The starting design is a 63-residue minibinder that lays its second and third helices against an HTH marR-type domain-containing protein from Entotheonella factor.

Target: MAAQRLSKLQRRIMRHLFAQYQRTQGGIAMGHLELAQTLGHDKGNLSHSLKTLEARGWVEVGRTPGGQADYVDLTPEGRKLACKIEQGCD

Starting design: HILKRMIKLMIKEAEILAKSGDYLGAYRFAHRILRFMNENGYFDDKTRKRIKELQKEADAKIQ

In silico complex, binder last:
């Protein structure tokens, strides 16, 4: 299953984004450095993981015209996956 | 020109939502403003910082 192929960091990112979505119905207006600090991870590892999740269609990374990340949100498909990671979200 | 004024008005709307106690509305609207800026190629780091701070402030007040 797709959820079983995620790294530990990727699963943590998805869980964090899903928890925020459940509380606010919105994404997080943070760059990758801020998000890495929030999650207690290295910025480089976080950025790489987010790029992978984005390429898979599970997250949306909003970028400025200069290419800097300024928000992260789950796509509809990402919400379905995150729900399965939590097991029993219907 | 017009984008800058539209963005300022959108920020004012988000600030009004927060002042009225609609912190969830302010939180979500901050995200919409960033998306709008990105879609229209608006490049202003100071404005983006303000919008991010507004979302953080609203987030701290959401239960």
């Amino acid at each position: 299953m797709a959820a079983q192929r995620l790294s530990k960091l990727q699963r943590r990112i998805m869980r964090h984004l899903f928890a925020q979505y459940q509380r606010t119905q919105g994404g997080i207006a943070m760059g990758h450095l801020e998000l890495a600090q929030t999650l207690g991870h290295d910025k480089g590892n976080l950025s790489h993981s987010l790029k992978t999740l984005e390429a898979r269609g599970w997250v949306e990374v909003g970028r400025t015209p200069g290419g800097q990340a300024d928000y992260v949100d789950l796509t509809p498909e990402g919400r379905k996956l995150a729900c399965k990671i939590e097991q029993g979200c219907d | 020109h017009i984008l800058k004024r539209m963005i300022k008005l959108m920020i004012k709307e988000a600030e009004i939502l927060a002042k009225s106690g609609d912190y969830l509305g302010a939180y979500r609207f901050a995200h919409r403003i960033l998306r709008f800026m990105n879609e229209n190629g608006y490049f202003d780091d100071k404005t983006r910082k303000r919008i991010k701070e507004l979302q953080k402030e609203a987030d701290a007040k959401i239960q």

The binder's helix 2 runs along the target's loop from Gln25 to Ala29 and onto the strands carrying Glu60, Tyr71 and Asp73. Helix 3 offers charged side chains to the target's Arg23, Glu34 and Asp70. Every structure and every effect on binding described here is computed, with nothing measured. Mutations are made in the binder, always on the best design so far, called the template.

What happens if we mutate arginine 48 to valine? In helix 3, this arginine rests on the target's Thr64 and forms a salt bridge with Asp70.

Prediction: The modelled interaction gets weaker, and no reliable pose emerges. Valine is short and uncharged, so it probably cannot replace the link to Asp70.

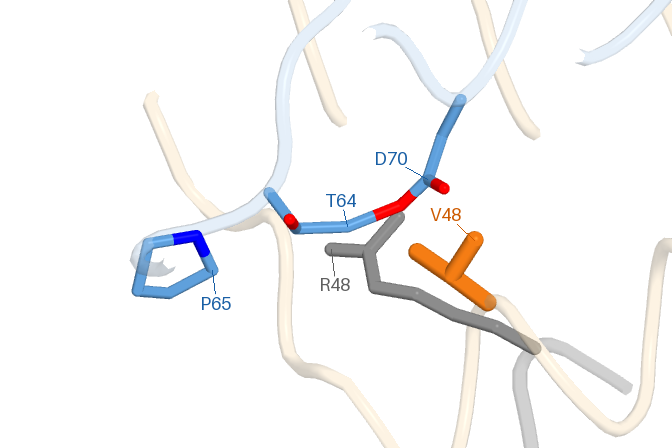
Arginine 48 to valine, with the old side chain in gray, the new one in orange, and the target's Thr64, Pro65 and Asp70 in blue. Only one of the repeated predictions is pictured each time, with dashes for its possible hydrogen bonds; the text counts only contacts that most of the models share.

What about phenylalanine 43 to tyrosine, isoleucine 62 to histidine and glutamine 63 to phenylalanine together? All lie in loops. Phe43 leans on the target's Pro65, the backbone of Ile62 hydrogen-bonds to the target's Arg23, and Gln63 grazes that arginine.

Prediction: This design underperforms in silico. Its placement is uncertain, leaving no contacts from which to assign blame.

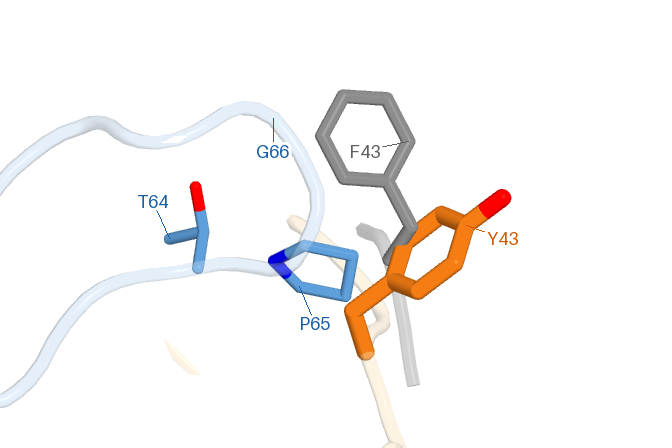
Phenylalanine 43 to tyrosine, beside the target's Thr64, Pro65 and Gly66.

Suppose we change histidine 31 to phenylalanine? From helix 2, the histidine hydrogen-bonds to the backbone of the target's Gly27 and lies against Tyr71 and Asp73.

Prediction: The modelled interaction gets stronger, and this becomes the template. Phe31 gives up the hydrogen bond but packs against the target's Gly27, Ile28, Tyr71 and Asp73, while the binder's Leu34, Asn38 and Arg48 gain packing nearby. A larger, nonpolar ring seems to fill this space better.

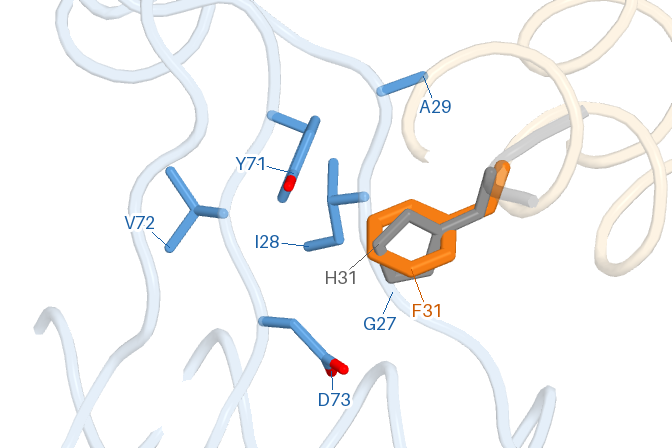
Histidine 31 to phenylalanine, among the target's Gly27, Ile28, Ala29, Tyr71 and Asp73.

How does aspartate 59 to serine fare? This helix 3 aspartate hydrogen-bonds to the target's Gln20 and pairs with Arg23.

Prediction: It underperforms the template in silico. Ser59 finds no lasting partner, and the binder's Tyr27 also loses its hydrogen bond to the target's Gln20. The carboxylate probably organizes this polar cluster.

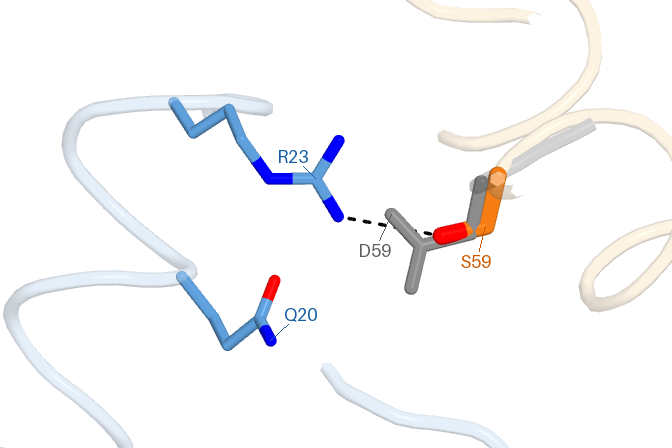
Aspartate 59 to serine, near the target's Gln20 and Arg23.

And aspartate 59 to glutamate, which presents the same charge to the target's Gln20 and Arg23?

Prediction: The modelled interaction gets much weaker, with no dependable pose. Charge alone appears insufficient, and the extra methylene may fit poorly in this template.

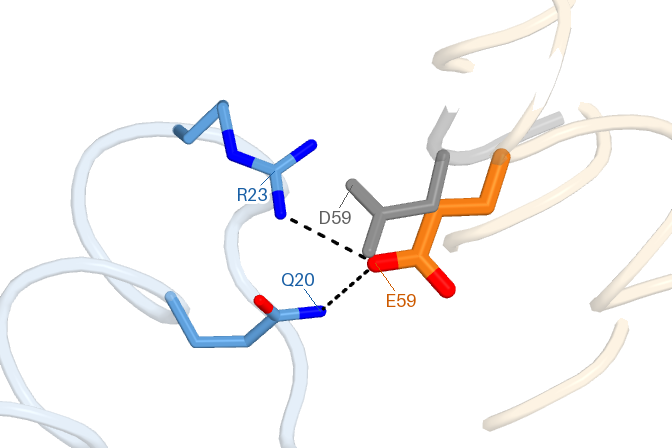
Aspartate 59 to glutamate, with the target's Gln20 and Arg23.

What follows from methionine 6 to isoleucine, tyrosine 27 to phenylalanine and arginine 35 to lysine? Met6, in helix 1, has no steady target contact. In helix 2, Tyr27 hydrogen-bonds to the target's Gln20 and covers Thr24 and Gly26, while Arg35 bridges to the target's Glu60 and Asp73 and rests on Tyr71.

Prediction: The combination underperforms in silico. Ile6 stays out of contact, Phe27 keeps its packing, and Lys35 loses the bridge to the target's Asp73. Neither Phe27 nor Asp59 now hydrogen-bonds to the target's Gln20. Any of these losses could contribute.

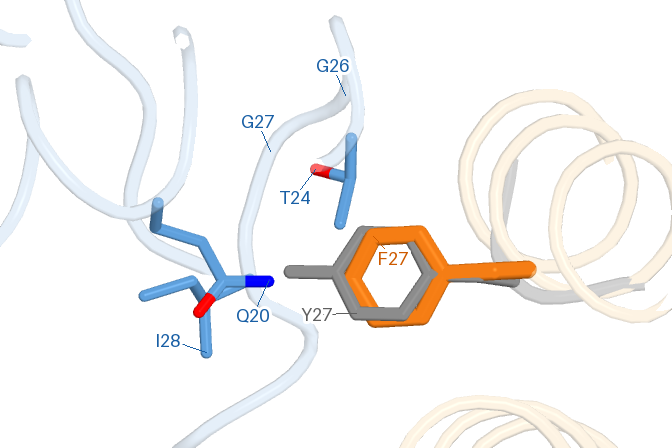
Tyrosine 27 to phenylalanine, by the target's Gln20, Thr24, Gly26 and Gly27.

What if we combine leucine 24 to glutamine, arginine 35 to leucine and phenylalanine 43 to proline? Leu24, in helix 2, touches the target's Thr24; Arg35 pairs with the target's Glu60 and Asp73; Phe43 covers the target's Thr64 and Pro65.

Prediction: The modelled interaction gets weaker. Gln24 adds a hydrogen bond to the backbone of the target's Arg23, but Leu35 retains only packing on Tyr71, and Pro43 scarcely reaches the target's Pro65. Lost charge pairing and ring packing plausibly outweigh the gain.

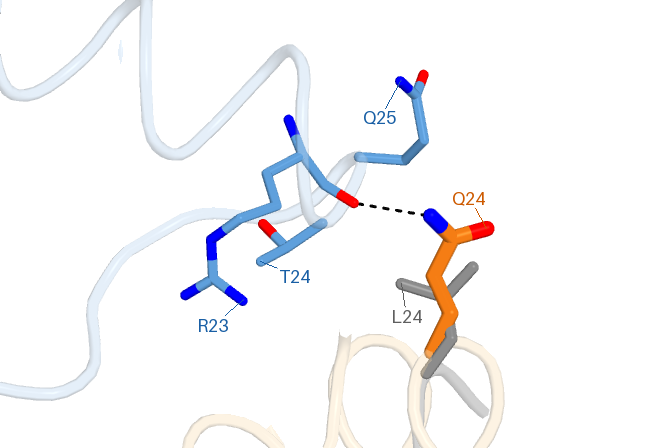
Leucine 24 to glutamine, next to the target's Arg23, Thr24 and Gln25.

What does tyrosine 27 to phenylalanine do alone, removing the hydroxyl that bonds to the target's Gln20?

Prediction: In silico, it underperforms. The ring still packs on the target's Gln20, Thr24 and Gly26, but the binder's Asp59 also loses its hydrogen bond to Gln20. In this template, the hydroxyl seems to support that network.

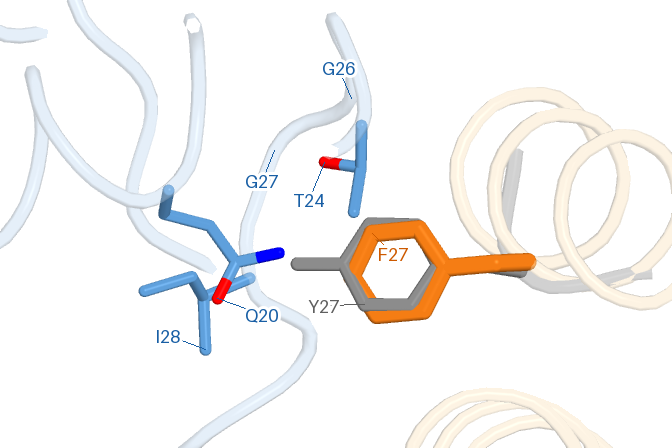
Tyrosine 27 to phenylalanine, with the target's Gln20, Thr24, Gly26 and Ile28.

How about aspartate 59 to tryptophan, at the site that engages the target's Gln20 and Arg23?

Prediction: The design underperforms by a wide margin in silico and has no trustworthy pose. A bulky, neutral ring cannot form the salt bridge and may crowd the site.

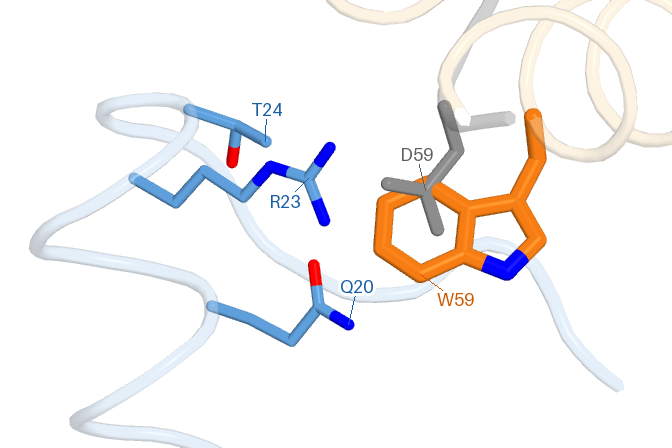
Aspartate 59 to tryptophan, near the target's Gln20, Arg23 and Thr24.

What of arginine 35 to lysine by itself? The arginine spans the target's Glu60 and Asp73 and lies on Tyr71.

Prediction: The modelled interaction is essentially unchanged, and the template stays. Lys35 keeps the target's Glu60 and Tyr71 while releasing Asp73. A long, positive side chain of either kind apparently serves.

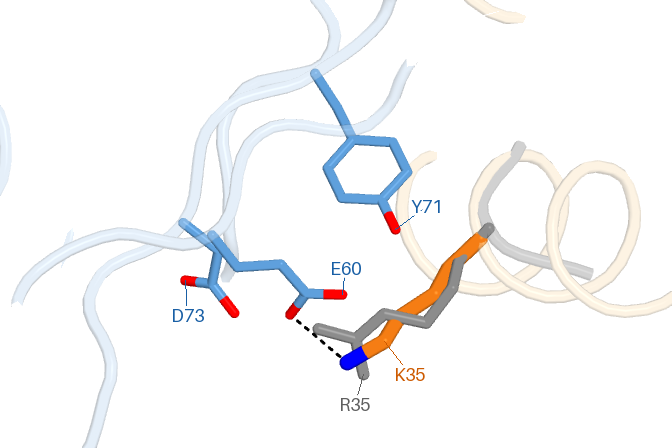
Arginine 35 to lysine, facing the target's Glu60, Tyr71 and Asp73.

Where do tyrosine 27 to asparagine, lysine 56 to arginine and aspartate 59 to glutamate lead? Tyr27 and Asp59 share the target's Gln20, and Lys56, in helix 3, pairs with the target's Glu34.

Prediction: They give a weaker modelled interaction. Arg56 keeps its salt bridge and bonds to the backbone of the target's Ala29. Glu59 reaches the target's Gln20 and Arg23, so glutamate can fit in some settings. But Asn27 touches only the target's Thr24, the binder's Leu34 loses packing, and its Glu39 nears the target's like-charged Glu60. No single cause is isolated.

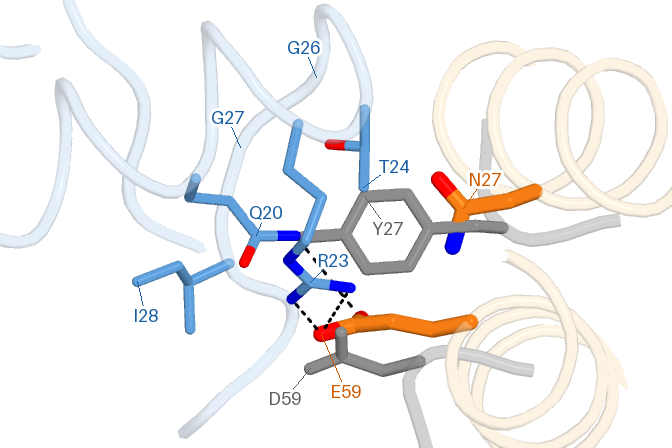
Aspartate 59 to glutamate and tyrosine 27 to asparagine, around the target's Gln20, Arg23, Thr24 and Gly26.

What would tyrosine 27 to lysine do, replacing the ring that bonds to the target's Gln20 and covers Thr24 and Gly26?

Prediction: The modelled interaction gets far weaker, and the binder cannot be placed with confidence. Lysine lacks a flat packing face, and its charge may be unwelcome near the target's Arg23.

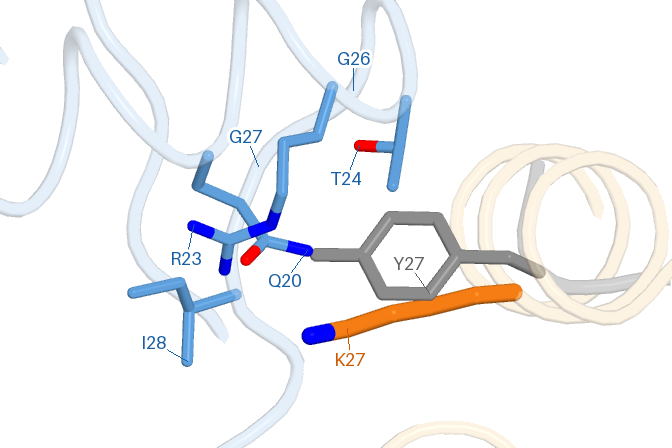
Tyrosine 27 to lysine, beside the target's Gln20, Arg23, Thr24 and Gly26.

How do tyrosine 27 to phenylalanine, asparagine 38 to histidine and glutamine 55 to threonine act together? Tyr27 bonds to the target's Gln20, and Asn38, in helix 2, touches the target's Tyr71. Gln55, in helix 3, bonds to the backbone of the target's Gly27 and Ala29 and packs on Ile28 and Ala29.

Prediction: This design greatly outperforms in silico and becomes the template. His38 packs on the target's Gly62, Arg63, Asp70 and Tyr71 and hydrogen-bonds to Asp70. Phe27 keeps only the target's Thr24 and Thr55 only Ala29, while Phe31 spreads onto the target's Gly26 and Ala29. Since Phe27 alone underperformed, the gain probably involves His38, Thr55 or the combination.

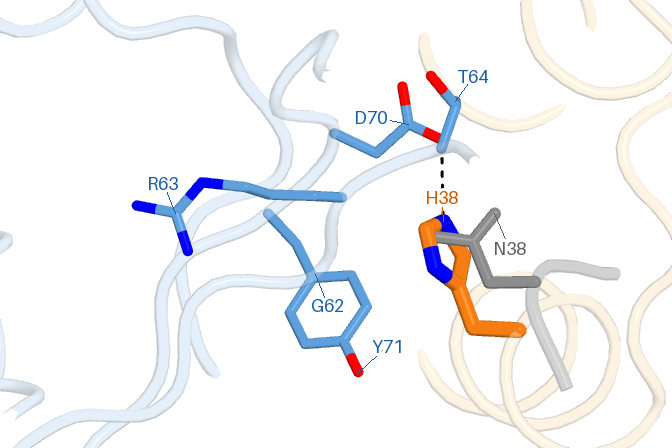
Asparagine 38 to histidine, against the target's Gly62, Arg63, Asp70 and Tyr71.

What about phenylalanine 43 to tyrosine alone, where the ring lies on the target's Thr64 and Pro65?

Prediction: It performs about equally in silico and is not carried forward. Tyr43 makes the same contacts, suggesting that the hydroxyl adds little.

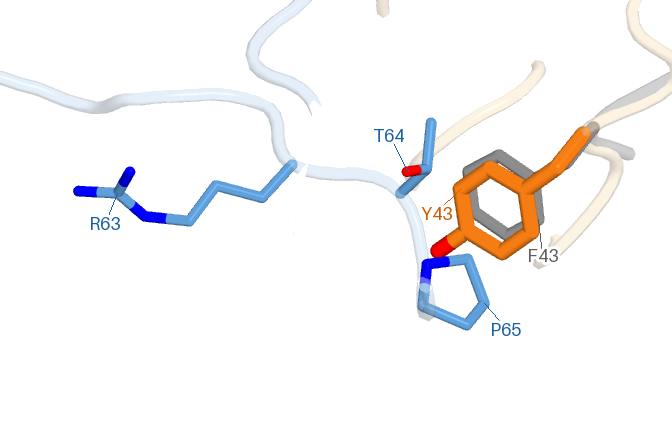
Phenylalanine 43 to tyrosine, by the target's Arg63, Thr64 and Pro65.

Suppose we combine isoleucine 33 to threonine, arginine 35 to lysine and lysine 56 to arginine? Ile33, in helix 2, makes no steady target contact. Arg35 pairs with the target's Glu60 and Asp73, and Lys56 with the target's Glu34.

Prediction: The modelled interaction gets stronger, giving a new template. Thr33 stays out of contact, Lys35 preserves the salt bridges, and Arg56 holds the target's Glu34 while adding packing on Ala29. That packing may help, but the binder's Arg28 and Phe31 each lose some, so the contacts do not clearly explain the gain.

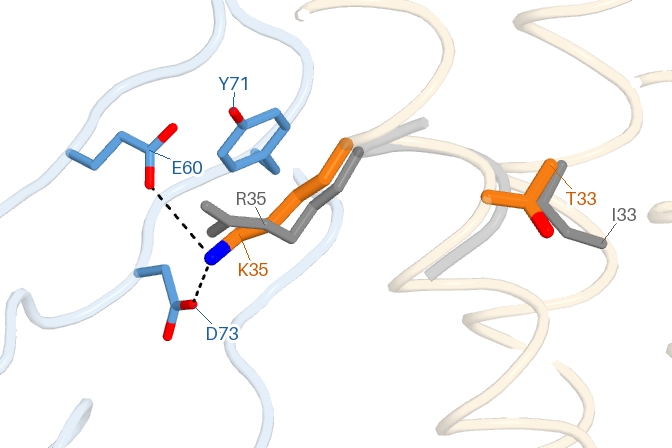
Arginine 35 to lysine and isoleucine 33 to threonine, with the target's Glu60, Tyr71 and Asp73.

What comes of phenylalanine 27 to tyrosine, phenylalanine 31 to asparagine and lysine 35 to phenylalanine? Phe27 covers the target's Thr24 and Gly26; Phe31 packs on the target's Gly26, Gly27, Tyr71 and Asp73; Lys35 pairs with the target's Glu60 and Asp73.

Prediction: The design underperforms heavily in silico. Tyr27 regains the bond to the target's Gln20, but Asn31 has only a hydrogen bond to the backbone of the target's Gly27, and Phe35 merely brushes Glu60 and Tyr71. Losing the central ring and the salt bridges together is the likely cost.

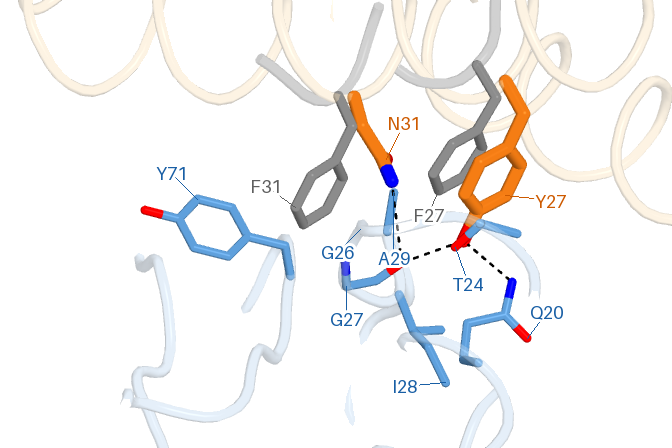
Phenylalanine 31 to asparagine and phenylalanine 27 to tyrosine, near the target's Gln20, Thr24, Gly27 and Tyr71.

The best design therefore carries Phe27, Phe31, Thr33, Lys35, His38, Thr55 and Arg56. It far outperforms the start in silico, with a confidently predicted interface.

Final design: HILKRMIKLMIKEAEILAKSGDYLGAFRFAFRTLKFMHENGYFDDKTRKRIKELTREADAKIQ

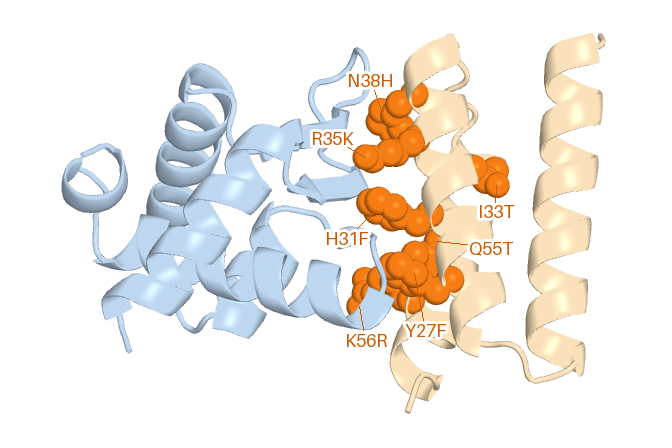
The whole final complex, with the target in pale blue, the binder in pale orange, and side chains that differ from the start as orange spheres.

So what does this target want? The predictions favor a band of rings on the binder: phenylalanine at 31 between the target's glycine loop and Tyr71, an aromatic at 27 over Thr24, and either phenylalanine or tyrosine at 43 on Pro65. Histidine at 38, against the target's strands, and threonine at 55 are favored as part of a combination.

Around these, the predictions favor matched charges: lysine or arginine at 35 for the target's Glu60 and Asp73, arginine at 48 for Asp70, a positive residue at 56 for Glu34, and aspartate at 59 for Gln20 and Arg23. They argue against replacing that aspartate, even with glutamate, against lysine at 27 and valine at 48, and against combinations that trade away ring packing and the charge at 35.